Side-chain swaps in a minibinder against a TonB C-terminal domain

The target is a TonB C-terminal domain-containing protein from Holophagaceae.

Target sequence: MVGGTGKVMDFDFSQIKVKYQPPAPPYPPLAKIAKIQGTVVVEIVVGPDGVPTSAVAKEGPPQLRPTAEAYAMHWRFEPALVNGTPQYARFKLTMPFRLR

Starting binder: SALERLLAFMEDYMREHGAPLDEGFESFKAWIRRVFDRHREIKENGEEDDDDDYSEEEVMDLAKDFFLDQFRRNNGNFAPFAQ

Here is the predicted structure of the unmutated complex.
């Protein structure tokens, strides 16, 4: 497994290739009952192997944030390269939550 | 009631762990009340589907788990729920 430099590099999501996006989780039950909808923005850090190491919601309804964070941790990405070297990558995922 | 037991649990938990009973926490409790009120409306109107056919005790358990998870993730800080 390729190790990174240890430096976390910032990327825009347009620069990131998704390897695997898991099926959407069930809608959070309490949010469904209360009809909470919205878009959660999750700041994710992905290691040099393309595996998330952290996911922290920065924007969006607080009732949806824990689900969005947990979901983000199951995504997989192609390693982000700087001069051919895999890096720790930090970027934002935008996750819409809509009922129906 | 399940709601009153849950509210008491959350308040006691906050106190036991030294977390402030501030506007963020009050807003969180207000949201929990709205969940229970909405759930009661759904039941009374017969509007539940397979995804939200919960007993009141099940709603309490889900809300309790959500509260504990939220507490752990944010070190007892409920500011995101404040207006």
């Amino acid at each position: 497994m390729v190790g990174g430099t240890g430096k976390v590099m910032d990327f825009d999501f347009s620069q990131i290739k998704v390897k695997y996006q898991p099926p959407a989780p069930p809608y959070p039950p309490l949010a469904k009952i209360a009809k909470i909808q919205g878009t959660v923005v999750v700041e994710i850090v992905v290691g040099p192997d393309g595996v998330p190491t952290s996911a922290v919601a920065k924007e969006g309804p607080p009732q949806l944030r824990p689900t969005a964070e947990a979901y983000a941790m199951h995504w997989r990405f192609e390693p982000a390269l700087v001069n051919g070297t895999p890096q720790y990558a930090r970027f934002k995922l935008t996750m819409p939550f809509r009922l129906r | 009631s399940a709601l009153e037991r849950l509210l008491a649990f959350m308040e006691d938990y906050m106190r036991e762990h030294g977390a402030p009973l501030d506007e963020g926490f009050e807003s969180f409790k207000a949201w929990i009340r709205r969940v229970f009120d909405r759930h009661r409306e759904i039941k009374e109107n017969g509007e539940e589907d397979d995804d939200d056919d919960y007993s009141e005790e099940e709603v309490m358990d889900l809300a309790k788990d959500f509260f504990l998870d939220q507490f752990r993730r944010n070190n007892g800080n409920f500011a995101p729920f404040a207006q």

Every structure and outcome here is a computed prediction, not a laboratory measurement.

Mutant 1. I42V and P80S replace binder residues that graze target Ile33 and Pro62, respectively. The predicted verdict is a large loss. Val42 meets target Lys35, Ser80 finds no lasting partner, and the binder's hold on target Lys32 and Ile33 loosens elsewhere. These peripheral residues may help position their neighbors.

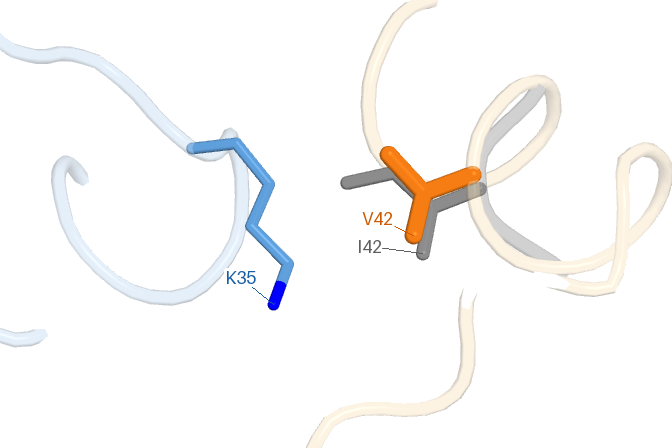
I42V near target Lys35, with the old binder laid onto the new pose: old side chain gray, new orange, target residues blue. Only one of the repeated predictions is pictured each time, with dashes for its possible hydrogen bonds; some don't hold up in repeat predictions, and the text doesn't count them.

Mutant 2. A63R and R73I alter helix 3, where Ala63 touches target Leu30, and Arg73 lies against target Pro66 and forms a salt bridge with target Glu69. Predicted affinity falls sharply, and no reliable pose emerges. Arginine may be too large and polar beside that leucine, while isoleucine cannot pair with the glutamate.

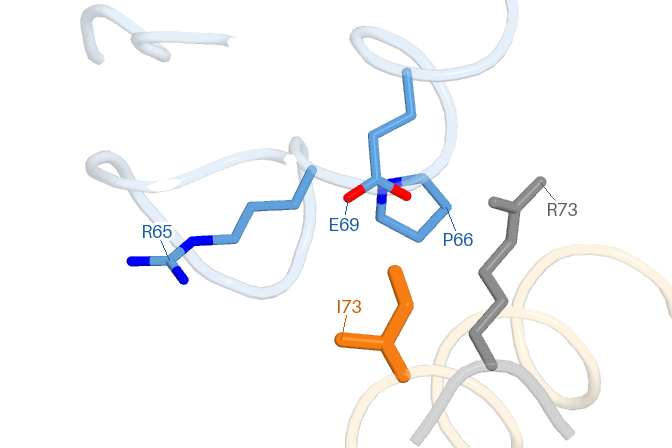
R73I with target Arg65, Pro66 and Glu69.

Mutant 3. R38P and R73E remove the binder's Arg38, which rests on target Ile33 near the like-charged Lys35, and Arg73 with its salt bridge. This mutant is modelled as far weaker than the baseline and cannot be placed confidently. Proline probably disrupts helix 2, and Glu73 would repel target Glu69.

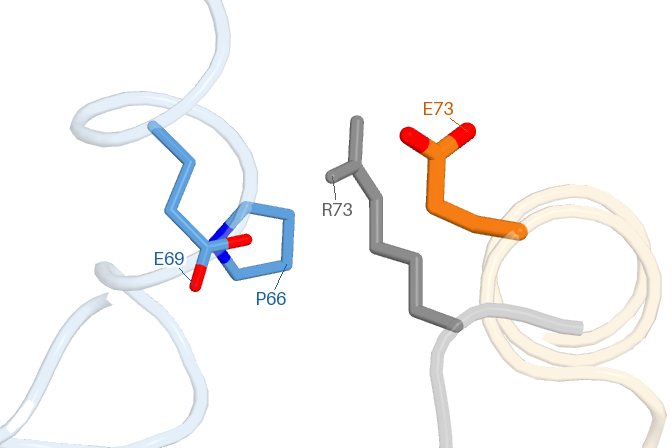
R73E with target Pro66 and Glu69.

Mutant 4. V35M changes the helix 2 valine that sits on target Ile33, and R73K changes the partner of target Glu69. The target is expected to find this a much looser partner. No dependable pose is available to explain why. Lysine keeps the charge, so suspicion leans toward the longer methionine, though neither swap is isolated.

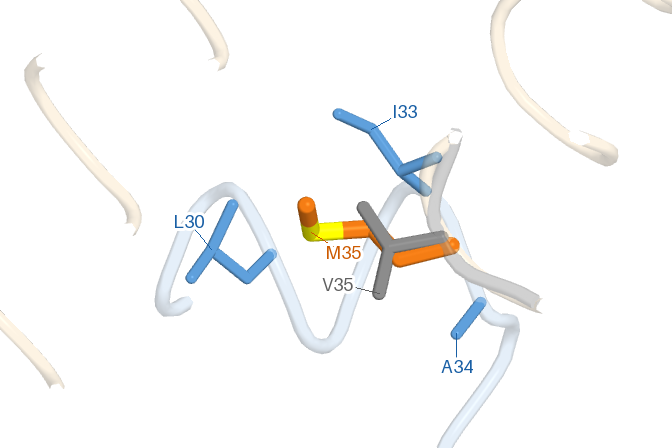
V35M laid onto the earlier design's pose, with target Leu30, Ile33 and Ala34.

Mutant 5. R38L and R73L replace the binder arginines lying on target Ile33 and Pro66. The pair is predicted to weaken binding. Leu38 settles on target Ala34 instead, Leu73 only brushes target Glu69, and binder Asp51 stops packing against target Lys32. Leucine probably lacks the reach of arginine, as well as its charge.

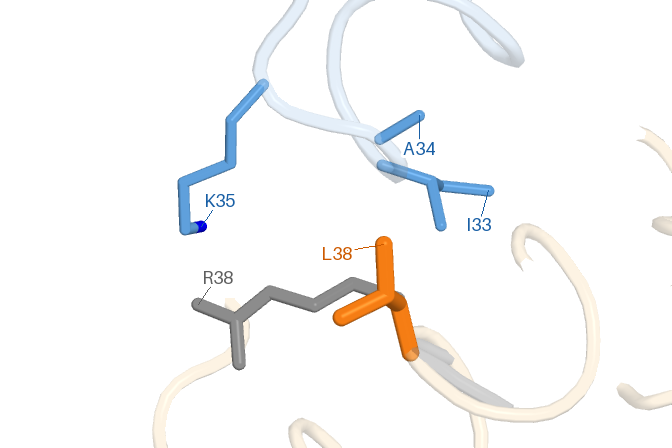
R38L with target Ile33, Ala34 and Lys35.

Mutant 6. R38V again replaces the arginine on target Ile33, while D69K reverses a binder charge that skims target Pro66. The computed verdict is a loss. Val38 hardly reaches target Ile33 and Ala34, Lys69 has no stable contact, and binder Val35, Asp49 and Asp51 all lose contacts. Relieving repulsion with target Lys35 apparently does not repay the lost packing.

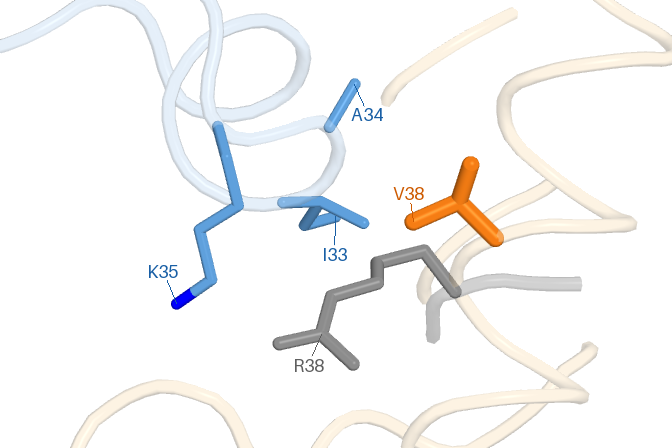
R38V with target Ile33, Ala34 and Lys35.

Mutant 7. W31R removes the helix 2 tryptophan spanning target Leu30 and Gln63, and D49A removes a loop salt bridge to target Lys32. Modelled affinity drops steeply. Arg31 just grazes target Gln63, Ala49 holds nothing, and other packing on target Leu30, Lys32 and Ile33 disappears. A flexible charged chain is probably a poor substitute for a ring on this nonpolar patch.

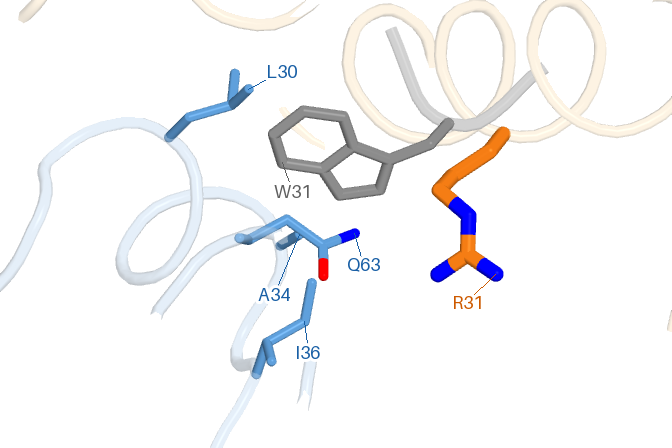
W31R with target Leu30, Ala34, Ile36 and Gln63.

Mutant 8. W31F and Y54F trim the binder's tryptophan on target Leu30 and Gln63 and its loop tyrosine on target Pro29. The mutant is predicted to be a better binder and becomes the baseline. Both rings keep their partners, with Phe31 adding target Ala34 and Phe54 adding target Ile33. Binder Arg34 reaches target Ala34, Val35 reaches target Leu30, and Asp52 replaces Asp49 in pairing with target Lys32. Smaller, wholly nonpolar rings may seat more closely, but the credit is shared.

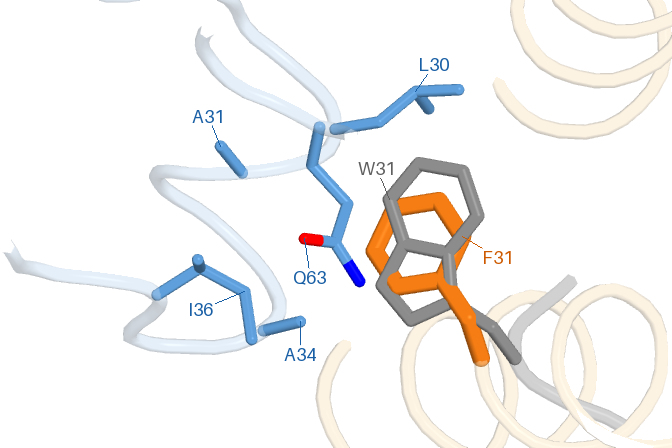
W31F with target Leu30, Ala31, Ala34, Ile36 and Gln63.

Mutant 9. V35I enlarges the valine now touching target Leu30 and Ile33, and P80T replaces a proline glancing off target Pro62 and Arg65. A much looser partnership is predicted. Thr80 stays peripheral and Ile35 adds target Ala34, but binder Phe31 loses target Leu30 and Ala34, and binder Arg34 loses that alanine too. One extra methyl may crowd these neighbors away.

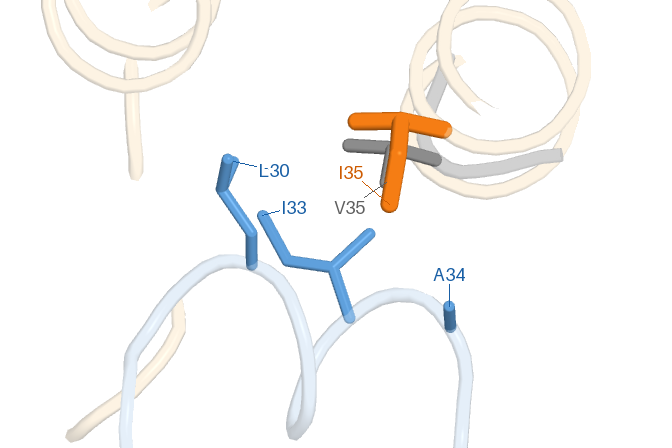
V35I with target Leu30, Ile33 and Ala34.

Mutant 10. V35M and L62M put methionines where the binder's valine touches target Leu30 and Ile33 and its helix 3 leucine touches target Pro29 and Leu30. Binding is predicted to weaken greatly. Both methionines keep those contacts, and some others return, yet binder Phe31 and Arg34 lose the same packing as in mutant 9. The repetition suggests that position 35 has little spare room.

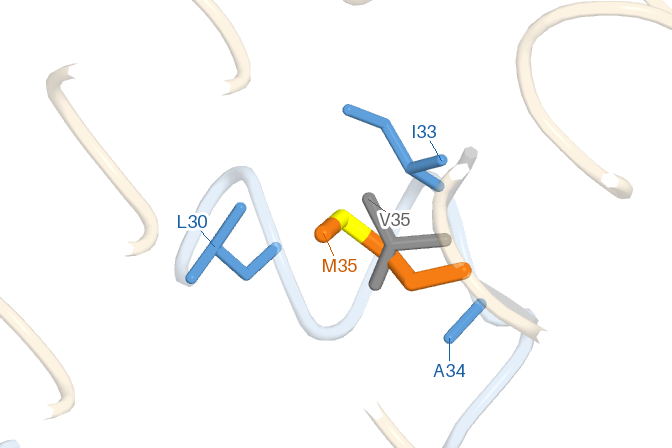
V35M with target Leu30, Ile33 and Ala34.

Mutant 11. F31Y adds a hydroxyl to the ring on target Leu30, Ala34 and Gln63, and F66K replaces another ring on target Leu30. The modelled verdict is a loss. Tyr31 keeps its packing and donates a hydrogen bond to the backbone of target Ala31, while Lys66 still touches the leucine. The cost may lie in taking polar groups out of water, especially the lysine's charge.

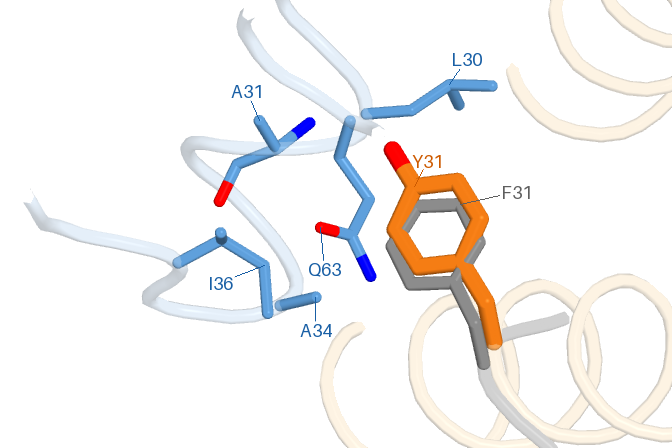
F31Y with target Leu30, Ala31, Ala34, Ile36 and Gln63.

Mutant 12. F54W enlarges the loop ring on target Pro29 and Ile33, and R73N shortens the arginine on target Pro66 and Glu69. Predicted affinity is roughly maintained, and the baseline stays. Trp54 keeps both partners and Asn73 disengages, while binder Val59 and Ala63 gain packing on target Ile33 and Leu30, respectively. Either the salt bridge is dispensable here or the added packing offsets it.

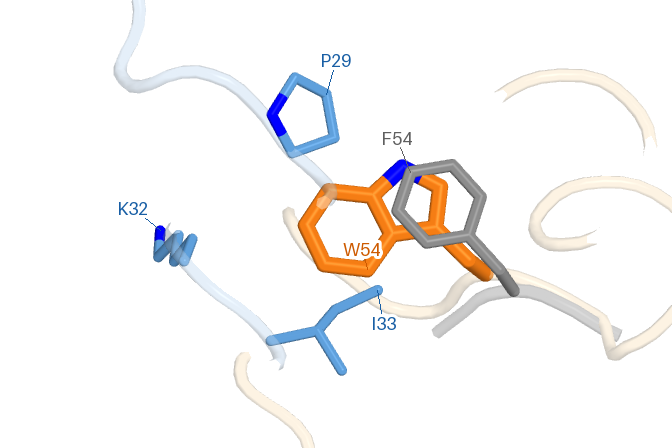
F54W with target Pro29, Lys32 and Ile33.

Mutant 13. D52V replaces a loop aspartate paired with target Lys32, and V59L lengthens a helix 3 residue that skims target Leu30 and Ile33. This is computed to be a better binder, and both swaps enter the baseline. Val52 lies against target Lys32 and Ile33, while Leu59 remains marginal. Binder Asp49 resumes its salt bridge, His39 gains target Ile33 and Phe66 regains target Gln63, though Leu62 eases off target Leu30. The loop plausibly gains nonpolar contact while other aspartates satisfy the lysine.

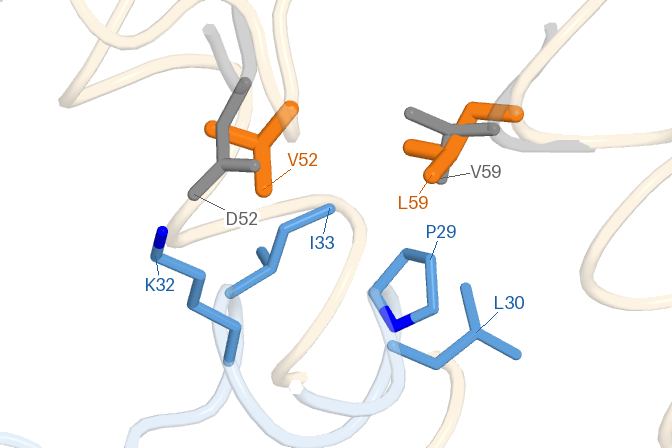
D52V and V59L with target Pro29, Leu30, Lys32 and Ile33.

Mutant 14. R34I replaces a binder arginine that touches target Ala34 and hydrogen-bonds to its backbone, and L62A shrinks a leucine now only brushing target Leu30. The target should find this an essentially unchanged partner, by prediction, so neither swap is kept. Ile34 retains the packing without the hydrogen bond, Ala62 stays marginal, and binder Val52 gains target Pro29. Neither original side chain seems essential.

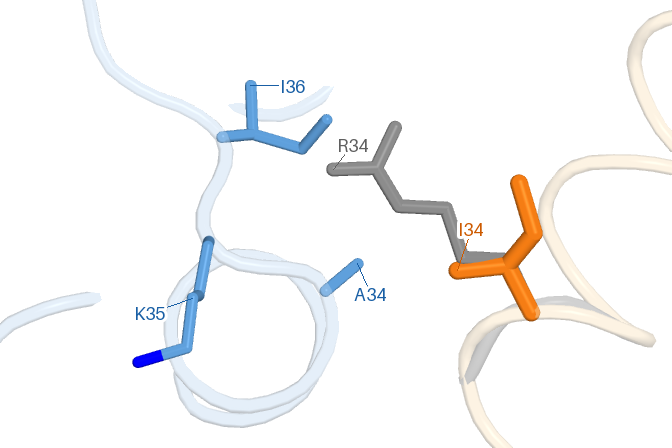
R34I with target Ala34, Lys35 and Ile36.

Mutant 15. V35P replaces the valine on target Leu30 and Ile33, and L62F enlarges the leucine at the edge of target Leu30. Binding is predicted to weaken severely, with no trustworthy pose. Proline lacks the backbone hydrogen a helix needs and probably distorts helix 2, although the phenylalanine may contribute.

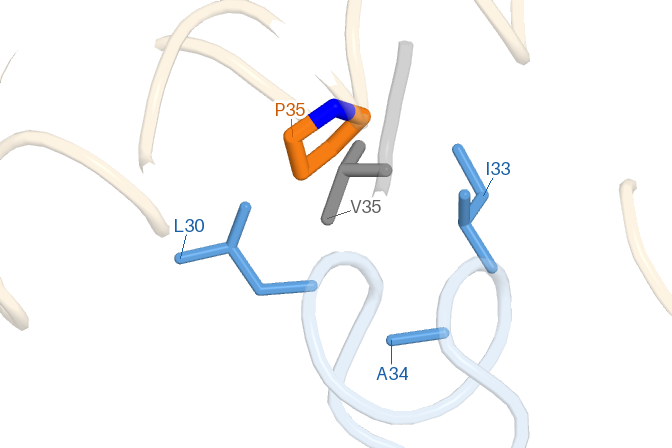
V35P with target Leu30, Ile33 and Ala34.

Mutant 16. F54Y restores the hydroxyl to the ring on target Pro29 and Ile33, and L62F again replaces the leucine near target Leu30. The predicted verdict is a loss. Both new residues make the same contacts as the old ones, so contacts do not explain it. A poorly accommodated hydroxyl or crowding at position 62 could be responsible.

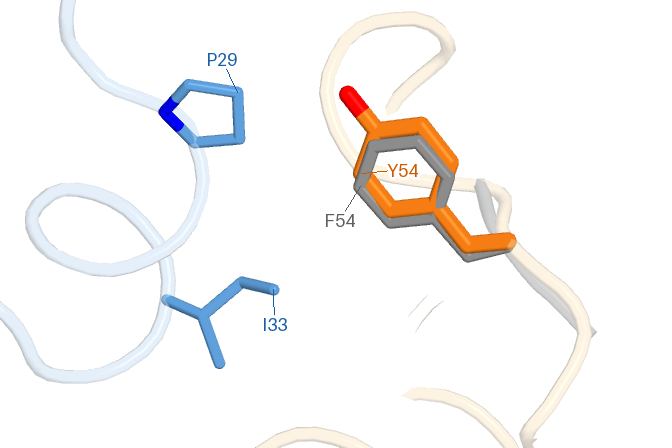
F54Y with target Pro29 and Ile33.

The best design is mutant 13, which carries W31F, D52V, Y54F and V59L. It is predicted to bind far better than the starting binder, with a confidently modelled interface.

Final binder: SALERLLAFMEDYMREHGAPLDEGFESFKAFIRRVFDRHREIKENGEEDDDVDFSEEELMDLAKDFFLDQFRRNNGNFAPFAQ

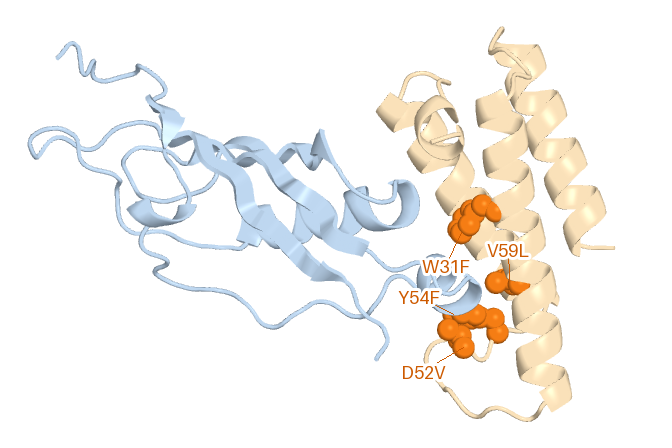
The final complex, with the target pale blue, the binder pale orange and side chains that differ from the start as orange spheres.

The predictions favor close nonpolar cover of target Pro29, Leu30, Ile33 and Ala34. On the binder, that means phenylalanines at 31 and 66, which also reach target Gln63, a compact valine at 35, and a nonpolar loop surface from Val52 and a ring at 54. Around this core, binder Asp49 and Asp51 pair with target Lys32, Arg38 lies along target Ile33 and hydrogen-bonds to its backbone, and Pro80 and Phe81 cover target Pro62. Binder Arg73 pairs with target Glu69, although it, Arg34 and Leu62 are each replaced in a mutant with little predicted change.

The predictions disfavor larger side chains at binder position 35, prolines in helix 2, shorter nonpolar replacements for Arg38, phenylalanine at 62, and charges beside target Leu30. Because every mutant carries two swaps, these preferences are inferences, strongest where a pattern recurs, as it does at position 35.